Interviewer: What is the target?

Designer: Ubiquitin-conjugating enzyme E2 S, which helps build ubiquitin chains. The binder is a nanobody, and the site is a helical surface with a neighboring strand and loops.

Interviewer: Here is the target sequence: MASAGTMSNNVENLSPQIIRGVVKEMQDLVNNPPEGIKVQINEEDVTDIQAFIDGPAGTPYVGGLFKVKLTLGKGFPTEPPKAYFLTKIFHPNVAANGEICVNTLKKDWKSDLGIKHILLTIKCLLIVPNAESALNEEAGKLLLEHYDDYSQRAKMMTEIHAQVRKLYFKYTVIQ

And the starting nanobody: DVQLQASGGGSVQAGGSLRLSCVASQNNFTIFMAGWYRQVPGSQRERVALIFGDIPKYAGSVEGRFTISRDNAKNSIYLQMNNLKPEDSAVYYCRALFDGYYWGQGTQVTVSS

Folding the sequences together gives this model.
């Protein structure tokens, strides 16, 4: 059974005004999704933000479907969300536990930025990895020094872990 | 705080129709996400229908027979239930997201054969 900590609802940690803003933005993302990005709504916790990002064309991630999760902490929106890949990926800026180190999320964060901006930033990171902020040192080194090896490893991990399946599991929460 | 008042339950013969209503006490909020759930004693509460924005979703057992809708001017959520079956008998609960999540009181639906 899930522990009490894993069942806690972040909605209670945010002000009503912030919750209304999150809901409006998520509704817009569902109705007007950016290309290659599709959000999933968790009706039990609207602050549990999950999305699928298509591997961009022209990258070793092409053909993959990557699930990401954003965690809105108590400091949101003053502090940026934490972001995680739930799909395993070989990428310089993604730690072994899936955490995404996005310097622009931390350094350039403004409280009026939105969830869409974060998701688009993650998509851009798939296109232009940042070797200077490598959480995966092997991937960062390969990116800089042996790009063909980096690309083959990233493509292999995409084929193993991020292959598109029938859409059934992709839409089980909200169609 | 917001109170959700569900109504419209009752007894009906199989093949009949009922319309459930769920009215929120006014706080001048738009209903962004709402759903209808049902529970038979001894079972887990199951989601019957959900609406987020303008996008409805239904449980497979009710798809094509039930329609969820929302009237923001009246702060109300509806469930139109057509072609009712005895297995649809349950206590029906509405749930909505405004500035937090709220549950309504249940309304009993009984479908006789």
């Amino acid at each position: 059974m899930a522990s009490a900590g894993t069942m806690s609802n972040n909605v209670e940690n945010l002000s009503p005004q912030i919750i209304r803003g999150v809901v409006k933005e998520m509704q817009d993302l569902v109705n007007n999704p950016p290309e290659g990005i599709k959000v999933q709504i968790n009706e039990e916790d609207v602050t549990d933000i999950q999305a699928f990002i298509d591997g961009p064309a022209g990258t070793p991630y092409v053909g993959g479907l990557f699930k990401v999760k954003l965690t809105l902490g108590k400091g949101f929106p003053t502090e940026p969300p934490k972001a995680y890949f739930l799909t395993k990926i070989f990428h310089p800026n993604v730690a072994a536990n899936g955490e995404i180190c996005v310097n622009t999320l931390k350094k350039d964060w403004k409280s009026d930025l939105g969830i869409k901006h974060i998701l688009l930033t993650i998509k851009c990171l798939l296109i232009v990895p940042n070797a200077e902020s490598a959480l995966n040192e092997e991937a960062g080194k390969l990116l800089l020094e042996h790009y063909d090896d980096y690309s083959q490893r990233a493509k292999m991990m995409t084929e193993i872990h991020a292959q598109v399946r029938k859409l059934y599991f992709k839409y089980t929460v909200i169609q | 705080d917001v109170q959700l008042q569900a109504s419209g339950g009752g007894s009906v013969q199989a093949g009949g129709s009922l319309r459930l209503s769920c009215v929120a006490s006014q706080n001048n909020f738009t209903i962004f996400m709402a759903g209808w759930y049902r529970q038979v004693p001894g079972s887990q509460r199951e989601r019957v229908a959900l609406i987020f924005g303008d996008i409805p979703k239904y449980a497979g057992s009710v798809e094509g027979r039930f329609t969820i809708s929302r009237d923001n001017a009246k702060n109300s959520i509806y469930l139109q239930m057509n072609n009712l079956k005895p297995e649809d008998s349950a206590v029906y609960y509405c749930r909505a997201l405004f500035d937090g999540y709220y549950w309504g009181q249940g309304t009993q639906v009984t479908v006789s054969s």

How should I read the results?

Designer: Structures and binding outcomes alike are computed predictions based on modelled interfaces, not measurements. Numbering runs sequentially along each chain, without an antibody scheme. Each round is compared with the parent, the best design so far.

Interviewer: What do T30E in CDR1, and I55V and K57I in CDR2, do?

Designer: They are predicted to boost binding. The starting design has no reliable pose, but now binder E30 forms a salt bridge with target R20, V55 rests on target V30, and I57 grazes target T172. Charge pairing and nonpolar contact plausibly help, though no edit is isolated. This becomes the parent.

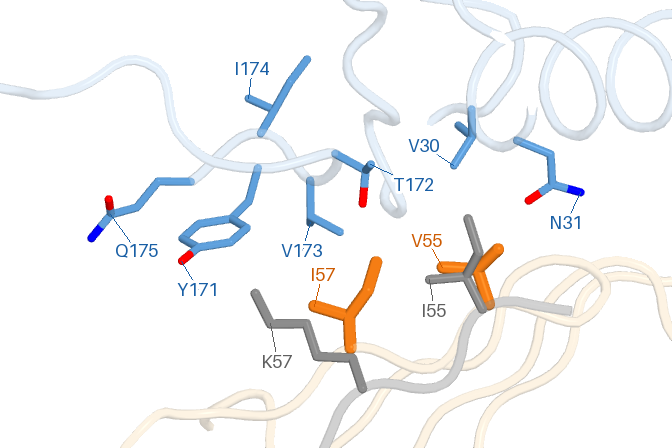
I55V and K57I near target V30 and T172, with old side chains gray, new ones orange and target residues blue. These views use one predicted model apiece and draw its polar contacts as dashes; the discussion ignores those that don't recur across predictions.

Interviewer: Next, M33Y in CDR1?

Designer: A large predicted loss. Binder M33 lies against target E43, and with tyrosine the model finds no convincing pose. A rigid ring may not fit where a flexible chain does.

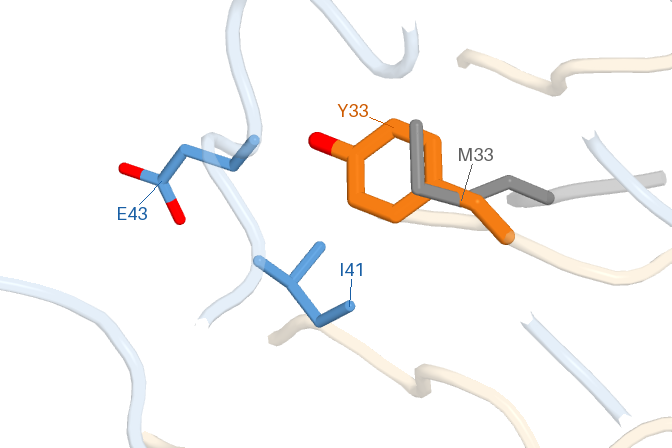
M33Y beside target I41 and E43.

Interviewer: How about M33H, with R95W and Y101N in CDR3?

Designer: They are predicted to diminish binding sharply, leaving no dependable pose. Besides M33's contact, the parent has R95 salt-bridging target E44 and hydrogen-bonding to E43's backbone. Binder Y101 lies across target V11 and E43 through D45, bonding to the backbone of E43 and V46. Losing the charge, the ring or both could matter.

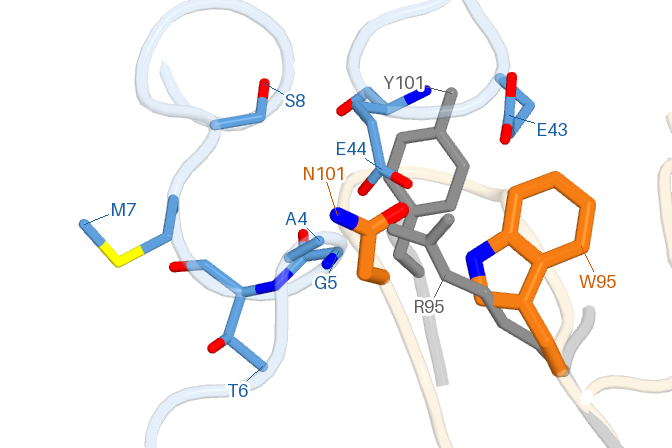
Y101N and R95W, laid onto the parent's pose, near target E43 and E44.

Interviewer: And F32D, G100Y and Y101N?

Designer: Strongly deleterious, by prediction, with no settled pose. In the parent, CDR1's F32 leans on target R20 and V23, while CDR3's G100 just brushes V11. Aspartate would put charge beside a valine, and Y101 is replaced again, so the cause is unclear.

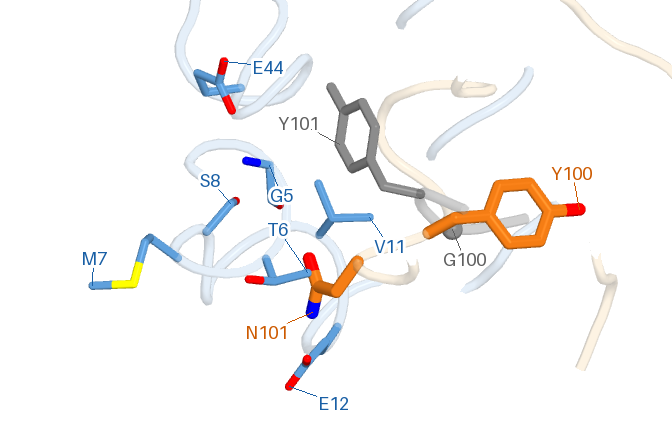
Y101N and G100Y, laid onto the parent's pose, near target V11, E12 and E44.

Interviewer: What about F52W, I57Y and Y101V?

Designer: The predicted loss is large, and the pose becomes uncertain. CDR2's F52 sits in a mostly hydrophobic patch of target V23, M26, Q27 and I41, which tryptophan may overfill. But I57's light contact also gets a bulkier residue, and valine cannot supply Y101's hydrogen bonds.

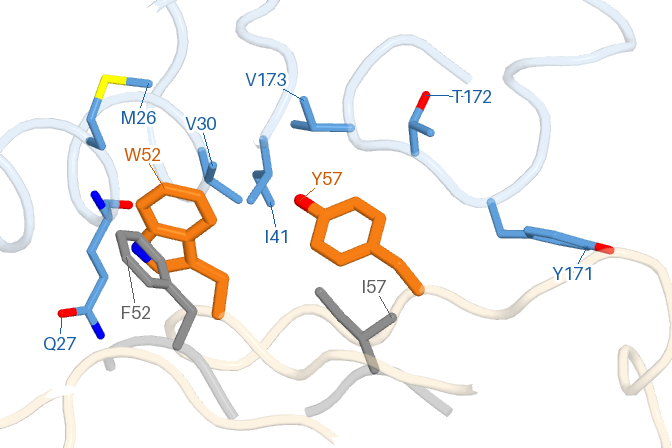
F52W and I57Y near target M26, I41 and T172.

Interviewer: Then F32Y, L50K and F52L?

Designer: Together they are predicted to diminish binding greatly. Both phenylalanines touch target V23 in the parent, and CDR2's L50 rests against E43. Lysine might seem a natural partner for that glutamate, yet no credible pose emerges, and the edits cannot be judged separately.

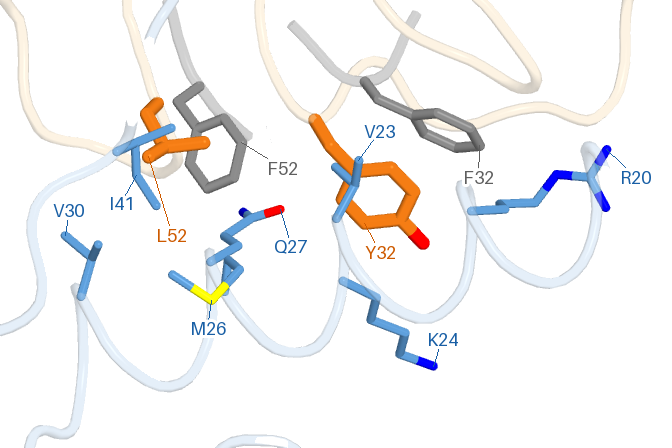
F52L and F32Y near target R20, V23 and M26.

Interviewer: Within CDR3, how do L97F, G100L and Y101I fare?

Designer: They give a predicted loss. Binder L97 contacts target V46 in the parent, while the variant has no trustworthy placement. The added hydrophobic bulk apparently does not make up for Y101's contacts with the acidic loop.

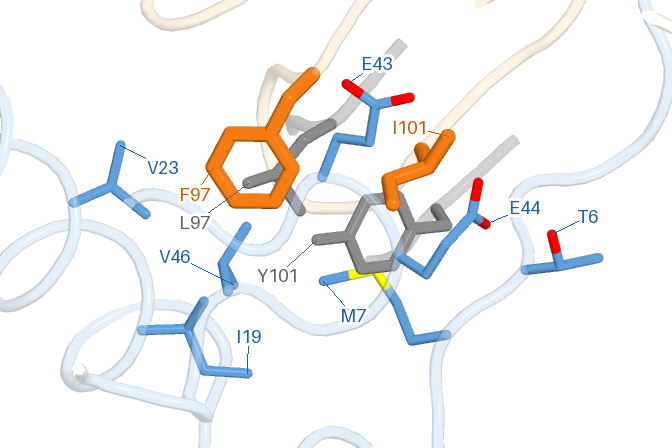
Y101I and L97F near target E43, E44 and V46.

Interviewer: What of L50E, R95Y and L97F?

Designer: These are predicted to be highly deleterious, again without a reliable pose. They put an acid where L50 meets target E43, remove R95's charge beside E44 and enlarge the residue on V46. Repulsion from the acidic loop is a reasonable guess.

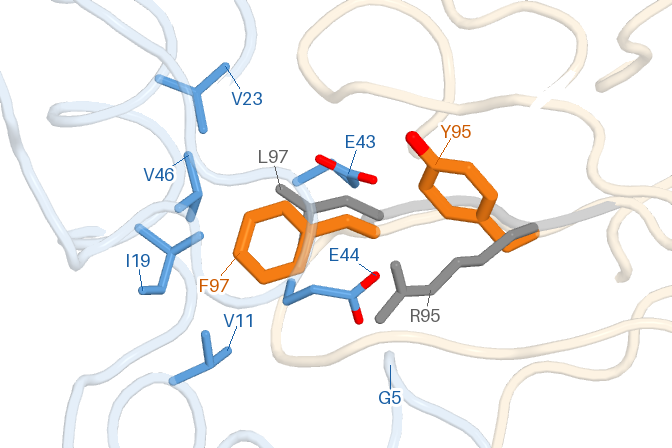
L97F and R95Y, laid onto the parent's pose, near target E44 and V46.

Interviewer: And Y101R alone?

Designer: It is predicted to diminish binding severely, and no firm pose remains. This isolates binder Y101. Even beside target E43, E44 and D45, positive charge seems no substitute for tyrosine's flat ring and backbone hydrogen bonds. The round-one design stays the parent.

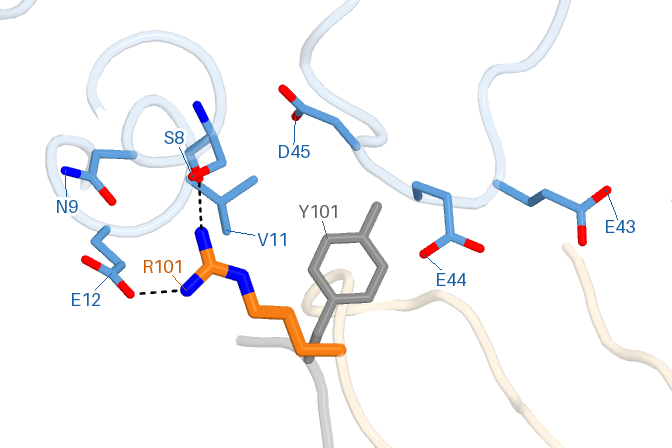
Y101R near target V11, E43, E44 and D45.

Interviewer: What does F32L do alone?

Designer: It brings a large predicted gain. Leucine keeps phenylalanine's contacts with target R20 and V23, and its backbone now hydrogen-bonds to Q27. Binder E30 adds a salt bridge to target K24 and I57 settles onto T172, although R95 loses its bond to E43's backbone. The smaller hydrophobic side chain may let CDR1 seat better on the helix. This is the new parent.

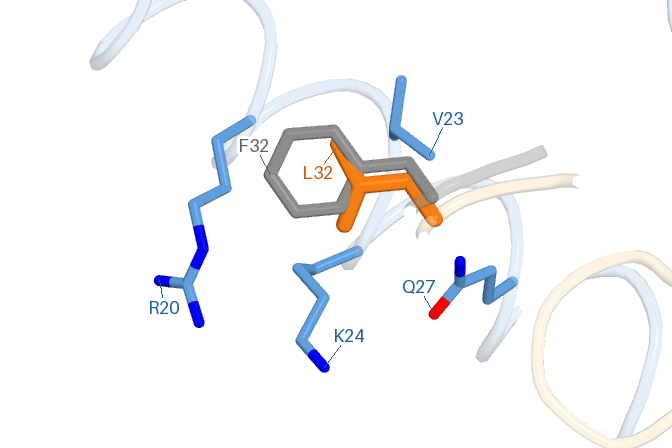
F32L against target R20, V23, K24 and Q27.

Interviewer: Next, L32I, L50P and Y101T?

Designer: The prediction is a steep loss, with no convincing pose. Isoleucine changes the shape facing target R20 and V23, proline constrains the backbone where L50 skims E43 and V173, and threonine is probably too short for Y101's bonds. Any could contribute.

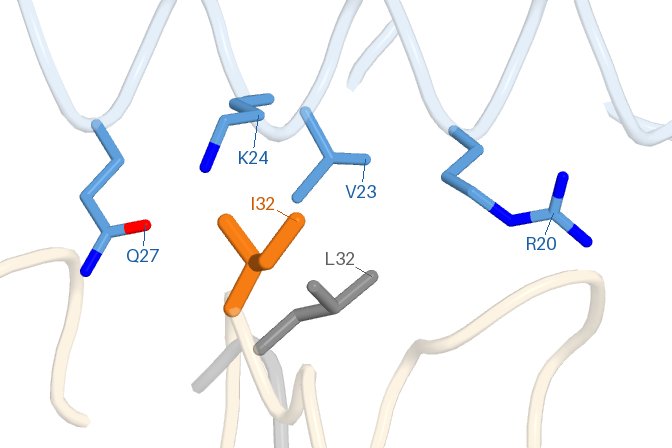
L32I near target R20, V23 and Q27.

Interviewer: How about M33Q, F52L and G100R?

Designer: They are predicted to be beneficial. Binder Q33 trades methionine's packing on target E43 and V46 for a hydrogen bond to E43's backbone. L52 keeps V23, M26 and I41 but releases Q27 and V30. R100 reaches target E12, where glycine had no lasting contact, though without a salt bridge.

Elsewhere, binder L32 gains I19, framework R47 meets E43, and D54's backbone bonds to Q27. The E30–K24 bridge, L32's bond to Q27 and Y101's bond to E43 disappear. All three edits enter the parent with shared credit. F52L also appeared in a losing round, so context matters.

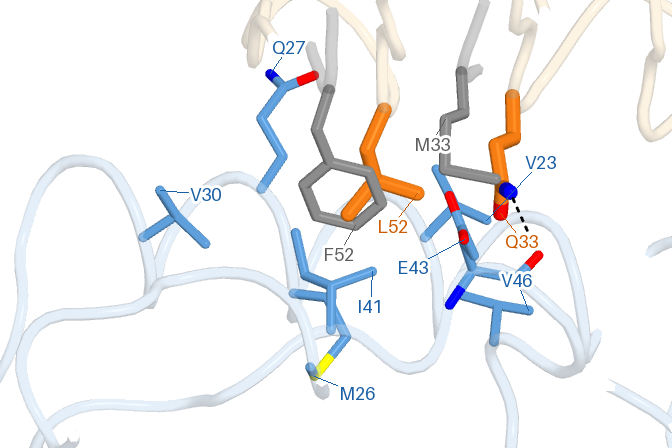
F52L and M33Q near target V23, M26, I41 and E43.

Interviewer: What about F29W, G53F and L97F?

Designer: They are predicted to diminish binding, though each touches more of the target. CDR1's W29 adds R20 to its P16 contact, CDR2's F53 covers V23, Q27 and I41 where glycine hardly touched, and F97 extends from V46 to V23 and T47. However, the pose shifts. Binder E30 swaps its R20 salt bridge for a backbone bond, L32 leaves I19 for K24, and framework Y37 moves its bond from E43 to E44. The bulk may displace better interactions.

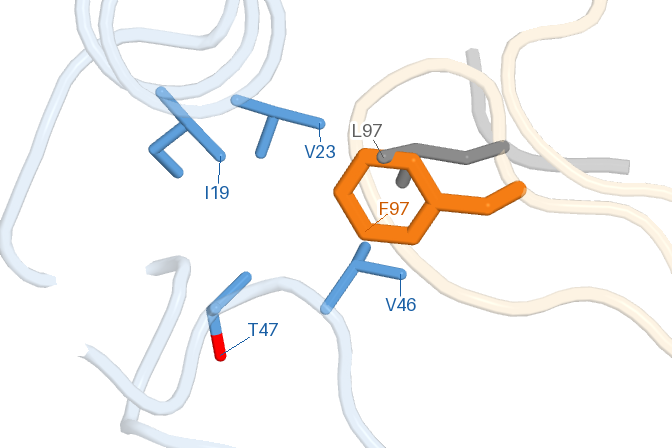
L97F near target V23, V46 and T47.

Interviewer: And L50P, R95Q and Y101F?

Designer: A heavy predicted loss, with no dependable pose. Proline replaces the leucine on target E43, glutamine cannot salt-bridge E44, and phenylalanine lacks the hydroxyl for bonding to V46's backbone. Keeping the ring is not enough in this combination.

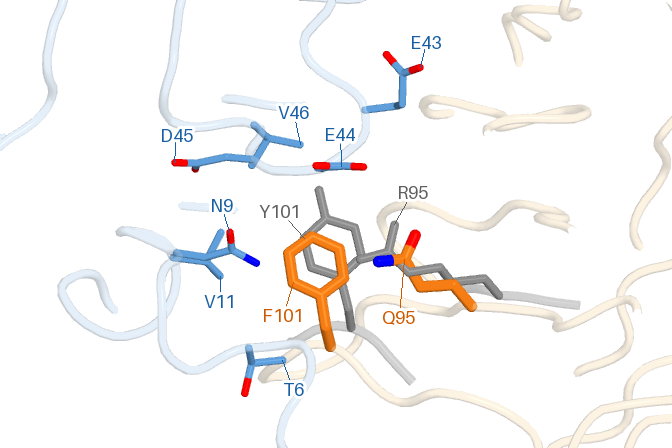
Y101F and R95Q near target E43, E44 and V46.

Interviewer: What about L52I alone?

Designer: It is predicted to be deleterious. Leucine contacts target V23, M26 and I41, whereas isoleucine keeps only I41. Binder L97 gains V11, but Y37 loses its bond to E43, and R47 and I57 leave V173. Branching nearer the backbone seems to suit this patch less well.

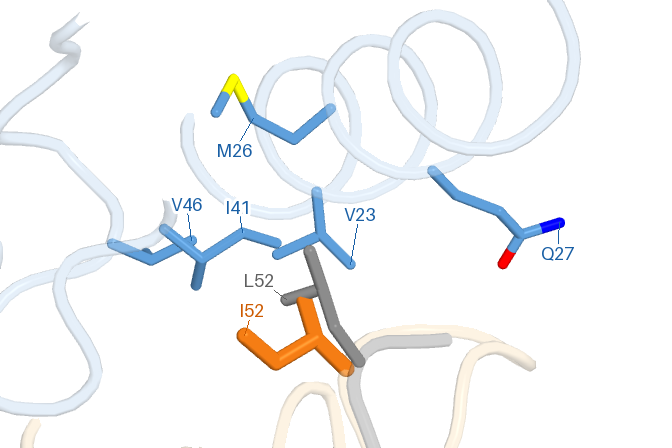
L52I near target V23, M26 and I41.

Interviewer: Which design comes out best overall?

Designer: The round-twelve design, carrying T30E, F32L, M33Q, F52L, I55V, K57I and G100R. It has a confidently modelled interface and a large predicted gain over the start.

Its sequence is: DVQLQASGGGSVQAGGSLRLSCVASQNNFEILQAGWYRQVPGSQRERVALILGDVPIYAGSVEGRFTISRDNAKNSIYLQMNNLKPEDSAVYYCRALFDRYYWGQGTQVTVSS

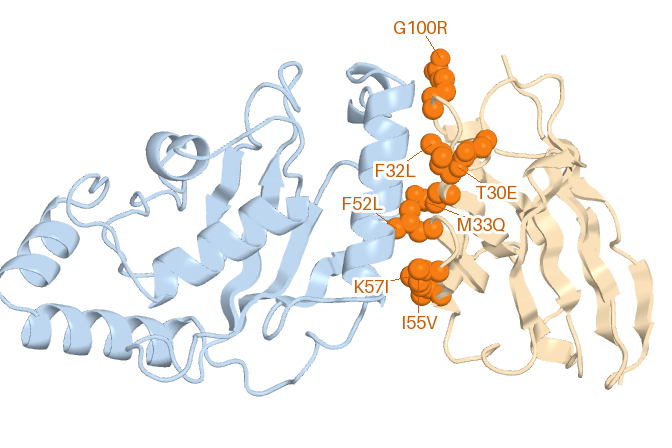
The final complex, with the target pale blue, the binder pale orange and side chains changed from the start as orange spheres.

Interviewer: So what does this target want from a binder?

Designer: Along the helix, the predictions favor leucine at binder position 32 against target I19, R20 and V23, and leucine at 52 against V23, M26 and I41. Less directly, they support an acid at 30 facing R20 and small hydrophobic residues at 55 and 57.

At the target's acidic loop, they favor keeping binder Y101 for packing and backbone bonding, alongside Q33, Y37, R47 and R95 as polar partners for E43 and E44, and leucines at 50 and 97. They argue against replacing Y101, putting a ring at 33, using isoleucine at 52, or adding bulk merely to touch more surface.